# Mutating a nanobody against an IMPACT family protein

The surface this nanobody covers on its target, an IMPACT family protein from Lancefieldella parvula, spans exposed β-strands and a neighbouring helix, with glutamates set among hydrophobic side chains. Every structure and outcome described here is a model's prediction, with nothing measured experimentally.

Target sequence, possibly a single domain: MPDTSYKTIKLDFVAEGLFEDRKSRFIAQLCHVEAETEAQEFLARVKAKHYNARHNVPAWILEDGTERASDDGEPSRTAGMPVLEVLRGAGLKNVCCVVTRYFGGTLLGPGGLVRAYTTAAQEALATAEEASAVQEMLQVVRVELSAPYNLYEQIQRLVSDVGGKIV

Starting nanobody: EVQLVESGGGVVQPGGSLRLSCAASGSIFLIYILAWYRQAPGKQRELVALILLFGNTYSADSVKGRFTISRVNAKDTVYLQMNSLRPEDTALYYCYMKTYIGGRRVDYWGQGTLVTVSS

The two are predicted to dock like this:
């Protein structure tokens, strides 16, 4: 219960990041999602757009705590987890990042892959930050109460003291 | 060596329009961010608009609906169409490009083109 805030990406923005090394190209696309079905739909759209790419590596984090990552044919833990760690480290929730790799004919090795997927995801986040597309959200609990009128100012003060909002 | 050349700045009345352009000299293969920044007297430089490799765009709230960024990929050229100009849009406008060359990030900045909006 200590953390009451998280960051996300604006609904109508898809952030892009690019990393290129030894002719391999890593293209990250980062967007807002609110459910696994939305993340899977986004992944499907990216795969359709990049149907000739060897890998389309997804990671997502939802506000309910769900996390997913897949290496999509890369060596174990060299792709999906690096992308997920970028999302975690930024405090992001309700986001999906898909990193598409076009193979350039040159092998990068496991350390090179980790760095490339990490960097591509970081560049997408940096683009979102530059565009002011990163929003801060509060995790809130809706409380409904009835109170005597003479307590209204005390309730307002209490709500403000804990960072709440009266609607 | 890559140089960015801006053009299209000038003096215009409030409500008027200008179109800024920026072209790269030299060979650039993979430009994935093209943007316009501006700096007004006494203010910090701010992002005005950007366009990404796949055509996704962002515009600052202060110019949203009035300014439109576009690119012509075959020419490595970016445009900023500025409509309904206001005095607060007066600034030096900078072209910016980001690319990767040989696995290293490379940023290019133009020299700036002045836009003055005055009644």

Numbering runs sequentially along each chain and follows no antibody scheme. In each round, a script mutates the incumbent, the best binder so far.

## Round 1: L30N

Binder Leu30, in CDR1, rests against target Leu18 and Arg25. Should L30N be made, recognition of the target is predicted to improve greatly.

Asn30 keeps Leu18, reaches Glu20 and hydrogen-bonds to Arg25. An amide probably suits this partly charged patch better than a hydrocarbon does. L30N enters the incumbent.

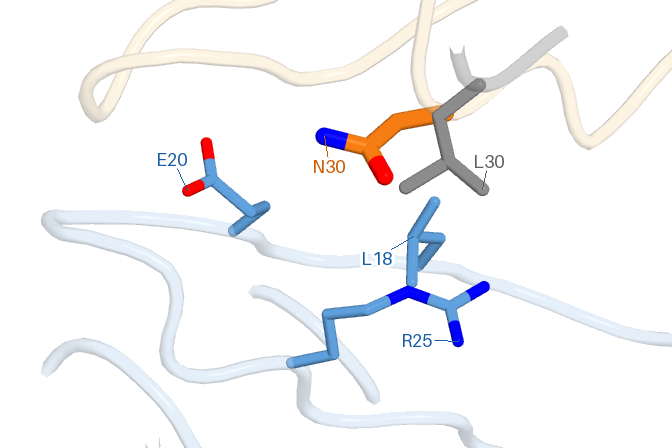
L30N beside target Leu18, Glu20 and Arg25, with the old side chain gray, the new one orange and target residues blue. Throughout, dashed lines are the polar contacts of just the one model drawn; only those that persist from model to model count as bonds in the text.

## Round 2: I101Q

Binder Ile101, in CDR3, only grazes target Glu20. Upon I101Q, the modelled complex forms far less readily.

Gln101 finds no lasting partner. Binder Asn30 gains a hydrogen bond to target Glu20 but loses its Arg25 bond and its packing with Leu18 and Glu20. The damage may therefore be indirect. The incumbent stays.

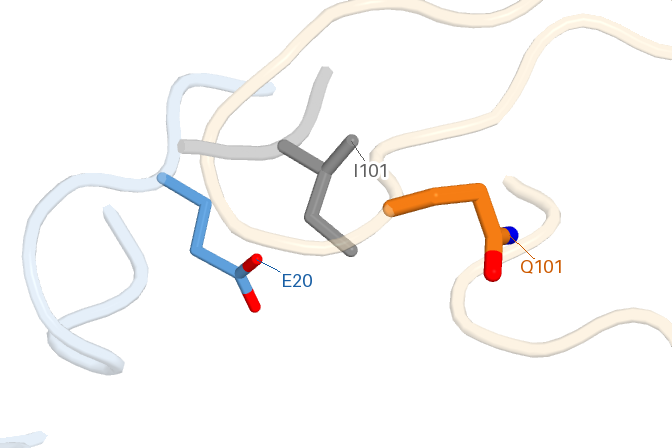
I101Q and target Glu20.

## Round 3: I101N

The same isoleucine, at the fringe of target Glu20, becomes a shorter amide. The entry for I101N reads: binder likely far looser than the incumbent.

Asn101 also stays clear of the target, and binder Asn30 again loses its hold on Leu18, Glu20 and Arg25. In this background, Ile101 may help position CDR1. It is retained.

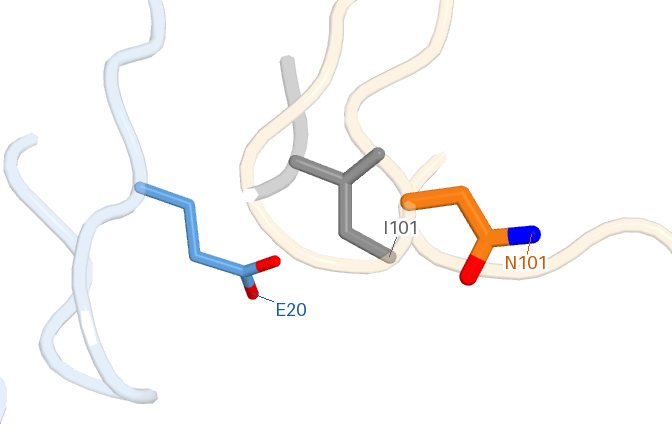
I101N and target Glu20.

## Round 4: L52T, Y58A, K98R

In CDR2, binder Leu52 lies against target Glu16 and Thr127, and Tyr58 against Ala131. In CDR3, Lys98 forms a salt bridge with target Glu123. In comparison to the incumbent, the binder carrying these mutations shows a predicted gain in affinity.

Thr52 adds a hydrogen bond to Glu16, Ala58 fits against Phe13 and Ala131, and Arg98 pairs with Glu130, which binder Tyr37 releases. Smaller side chains may let CDR2 settle closer, as binder Leu50 and Asn56 also gain contacts. No mutation can be credited alone, and all three carry forward.

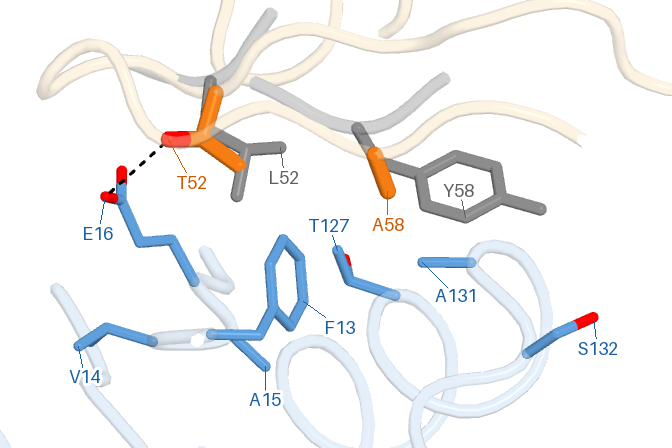
L52T and Y58A among target residues including Phe13, Glu16, Thr127 and Ala131.

## Round 5: T57I, Y100S

Binder Thr57, in CDR2, brushes target Phe13, while Tyr100, in CDR3, spreads across Leu18, Phe19, Glu20, Thr119 and Glu123. Should both mutations be made, recognition is expected to improve.

Ile57 remains peripheral. Ser100 keeps Leu18 and Phe19, gives up the helix and hydrogen-bonds to the Glu20 backbone. A small hydroxyl may fit the strand edge better than a ring, although its effect is not isolated. Both join the incumbent.

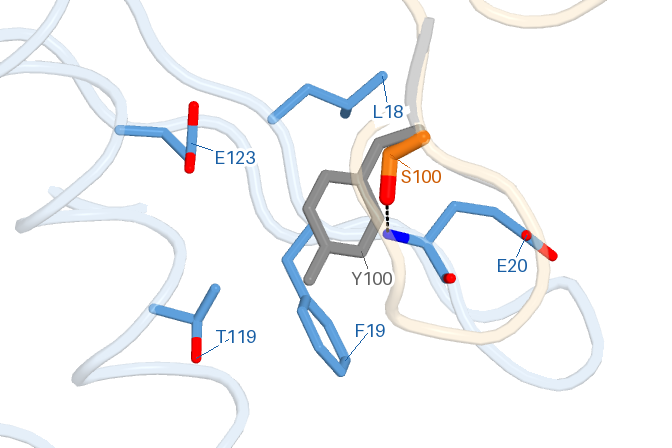
Y100S with target Leu18, Phe19, Glu20, Thr119 and Glu123.

## Round 6: I31V, I101Q, G102N

Binder Ile31, in CDR1, has no persistent target contact. Ile101 skims target Glu20, to which Gly102 hydrogen-bonds through its backbone. Upon these mutations, the modelled complex forms about as readily.

Contacts are essentially unchanged, with Asn102 preserving the backbone bonds. Gln101, costly in round 2, is tolerated here, so its effect apparently depends on the surrounding sequence. None is kept.

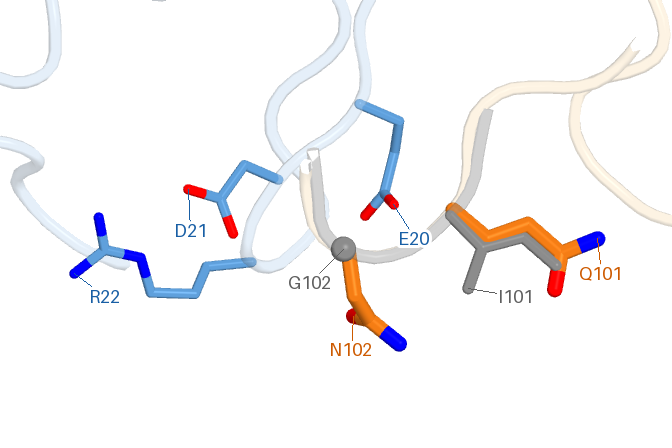
G102N and I101Q near target Glu20, Asp21 and Arg22.

## Round 7: Y32A, L53I, R105W

Binder Tyr32, in CDR1, covers target Gly17 and Leu18 and hydrogen-bonds to Glu123. The Leu53 backbone, in CDR2, bonds to Glu16, and Arg105, in CDR3, forms a salt bridge with Glu123. This variant is logged as likely far looser than the incumbent.

Ala32 loses the target, Ile53 keeps its bond and adds Leu18, and Trp105 merely leans on Glu123. Binder Asn30 also loses Leu18 and Arg25. Stripping Glu123 of both polar partners while removing the tyrosine ring is a plausible cause, but the blame cannot be divided. The incumbent stays.

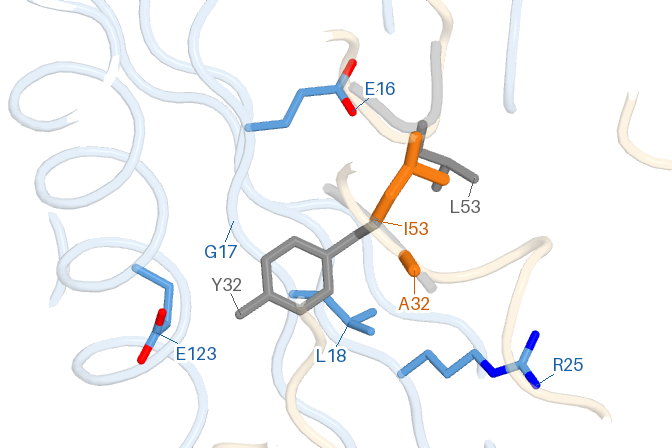
L53I and Y32A with target Glu16, Gly17, Leu18, Arg25 and Glu123.

## Round 8: R105S

Binder Arg105, the salt-bridge partner of target Glu123, now changes alone. In comparison to the incumbent, the R105S binder shows no real change in computed affinity.

Ser105 hydrogen-bonds to Glu123, and binder Arg98 picks up a salt bridge to it. This compensation probably makes the charge at 105 dispensable. With no gain, Arg105 remains.

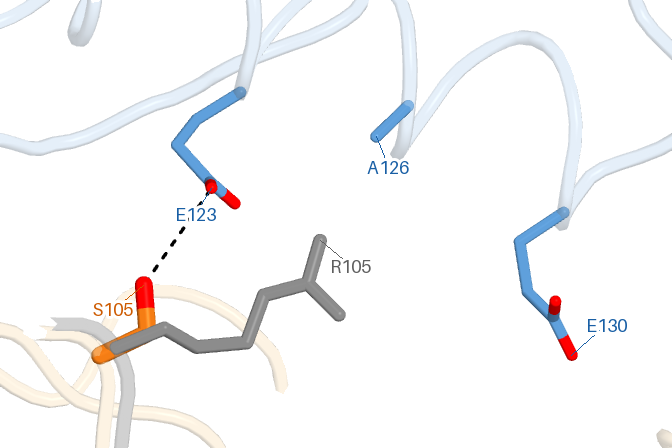
R105S beside target Glu123, Ala126 and Glu130.

## Round 9: G102N

Binder Gly102 holds target Glu20 through its main chain. Should G102N be made alone, recognition is predicted to continue much as before.

Asn102 makes the same bonds, and its side chain adds nothing, consistent with a contact that relies on backbone geometry. Gly102 stays.

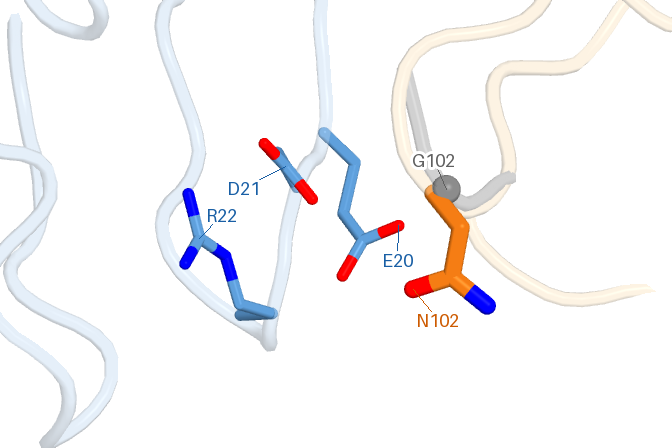
G102N near target Glu20, Asp21 and Arg22.

## Round 10: F54L, I101Q, G102N

Binder Phe54, in CDR2, nestles among target Glu16, Ile27, Gln29, Lys49 and His50, with its backbone bonded to Glu16. Ile101 and Gly102 sit by Glu20. Upon these mutations, the predicted complex forms about as readily.

Leu54 keeps Glu16 and Gln29 but loses the rest, while Gln101 and Asn102 behave as in round 6. A smaller hydrophobic group seems sufficient here. The incumbent is unchanged.

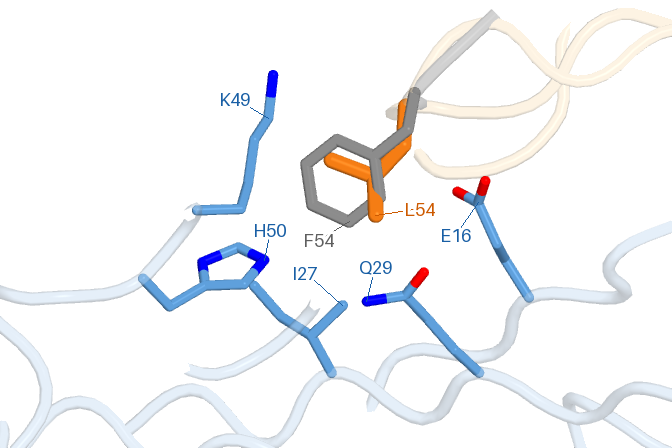
F54L with target Glu16, Ile27, Gln29, Lys49 and His50.

## Round 11: I33L, L34M

In CDR1, binder Ile33 sits against target Thr127, and Leu34 has no regular target partner. The entry for this pair reads: binder likely on par with the incumbent.

Leu33 only brushes Thr127, and Met34 stays off the interface. Small gains elsewhere, such as binder Leu50 meeting target Glu130, may offset the looser fit. Neither is adopted.

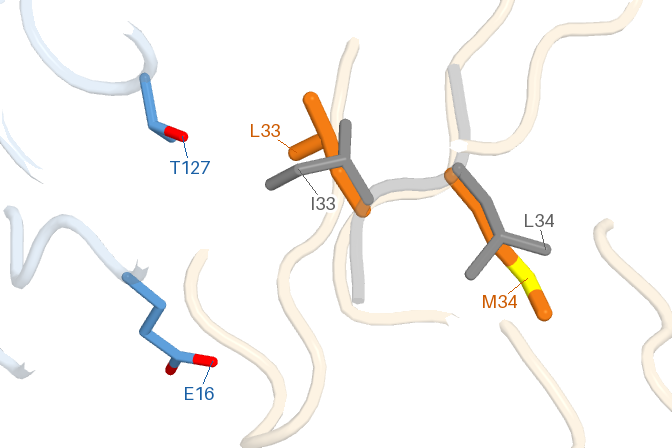
I33L and L34M with target Glu16 and Thr127.

## Round 12: F54R, G103Y

Binder Phe54 occupies the patch between target Glu16, Ile27 and Lys49, and Gly103, in CDR3, pairs backbone to backbone with Glu20. In comparison to the incumbent, this binder shows a large loss of predicted affinity.

No reliable bound arrangement emerges, so new contacts cannot be read. Arginine might be repelled by Lys49, or tyrosine might crowd the CDR3 loop. Both are dropped.

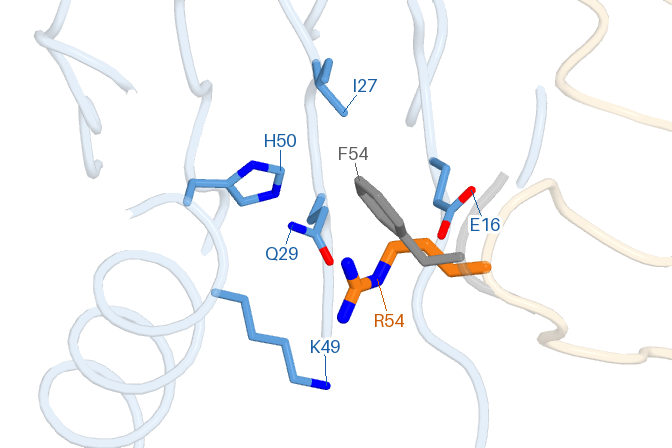
F54R with target Glu16, Ile27, Gln29, Lys49 and His50.

## Round 13: I33T, F54S, G103K

Binder Ile33 contacts target Thr127, Phe54 the patch around Ile27, and Gly103 the Glu20 backbone. Should all three be mutated, recognition is expected to deteriorate.

Thr33 scarcely reaches Thr127, and Ser54 trades packing for hydrogen bonds to Glu16 and Lys49. Lys103 keeps the backbone bond and touches Phe19 and Asp21, but brings positive charge near target Arg22 and Arg115. Binder Asn56 and Gly102 each lose a hydrogen bond. Lost packing and repulsion may both contribute. The incumbent stays.

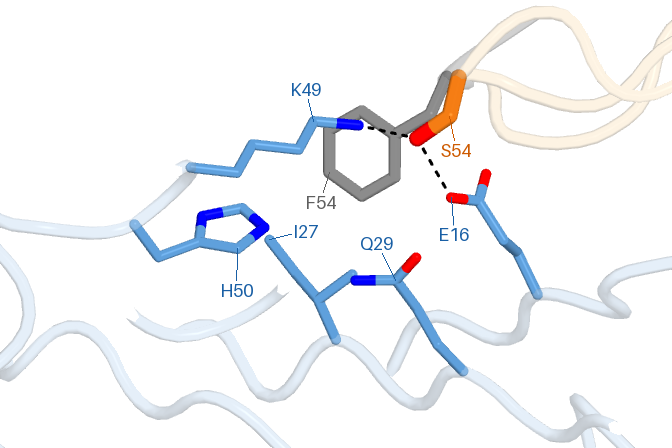
F54S with target Glu16, Ile27, Gln29, Lys49 and His50.

## Round 14: N30D, L50P, G103D

Binder Asn30 touches target Leu18 and Glu20 and bonds to Arg25. Leu50, in CDR2, meets Phe13 and Ala131, and Gly103 pairs with Glu20. Upon these mutations, the complex is predicted to form far less readily.

The binder's placement is too uncertain to interpret. Proline could distort the strand leading into CDR2, and either aspartate could be repelled by target Glu20. None is kept.

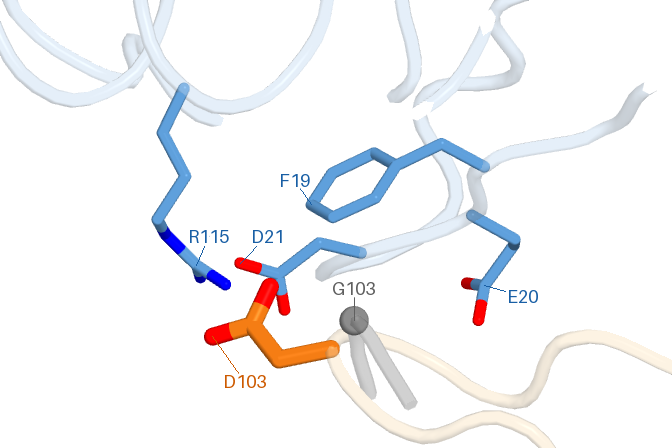
G103D, laid onto the earlier design's pose, with target Phe19, Glu20, Asp21 and Arg115.

## Round 15: T52H, G102P

Binder Thr52 touches and hydrogen-bonds to target Glu16, and the Gly102 backbone bonds to Glu20. This variant is logged as likely far looser than the incumbent.

The model cannot settle on a complex. Histidine may be too bulky at 52, and proline lacks the backbone NH that can donate a hydrogen bond at 102. Both are discarded.

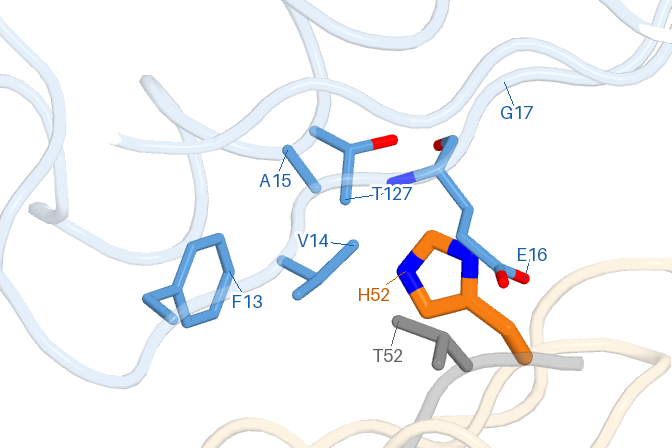
T52H among target residues including Phe13, Glu16 and Thr127.

## The resulting design

The best design is the incumbent from round 5, carrying L30N, L52T, T57I, Y58A, K98R and Y100S. It is predicted to bind far better than the start, with a confidently modelled interface.

Final nanobody: EVQLVESGGGVVQPGGSLRLSCAASGSIFNIYILAWYRQAPGKQRELVALITLFGNIASADSVKGRFTISRVNAKDTVYLQMNSLRPEDTALYYCYMRTSIGGRRVDYWGQGTLVTVSS

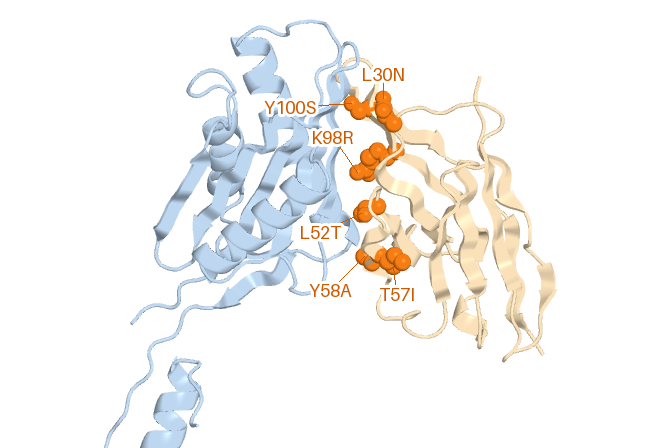
The whole final complex, with the target pale blue, the binder pale orange and side chains that differ from the start as orange spheres.

## What this target wants

Along the target's strands, the predictions favor compact polar side chains: binder Asn30 for target Arg25, Thr52 and Asn56 for Glu16, and Ser100 for the Glu20 backbone. Only Asn30's benefit is isolated. Main-chain bonds from binder positions 53 and 54 to Glu16, and from 102 and 103 to Glu20, anchor the loops.

Hydrophobic contact comes from binder Tyr32 over target Leu18, Phe or Leu at 54, and Leu50 and a small Ala58 against Phe13 and Ala131. On the helix, the predictions favor partners for the glutamates: Arg98 for target Glu130, and Tyr32 with Arg or Ser at 105 for Glu123.

Isoleucine is the safer choice at binder position 101, where an amide is tolerated only in some backgrounds. The predictions also caution against proline at 50 or 102, aspartate at 30, histidine at 52, arginine or serine at 54, removing Tyr32 and replacing Gly103, though each of these is tested only alongside other mutations.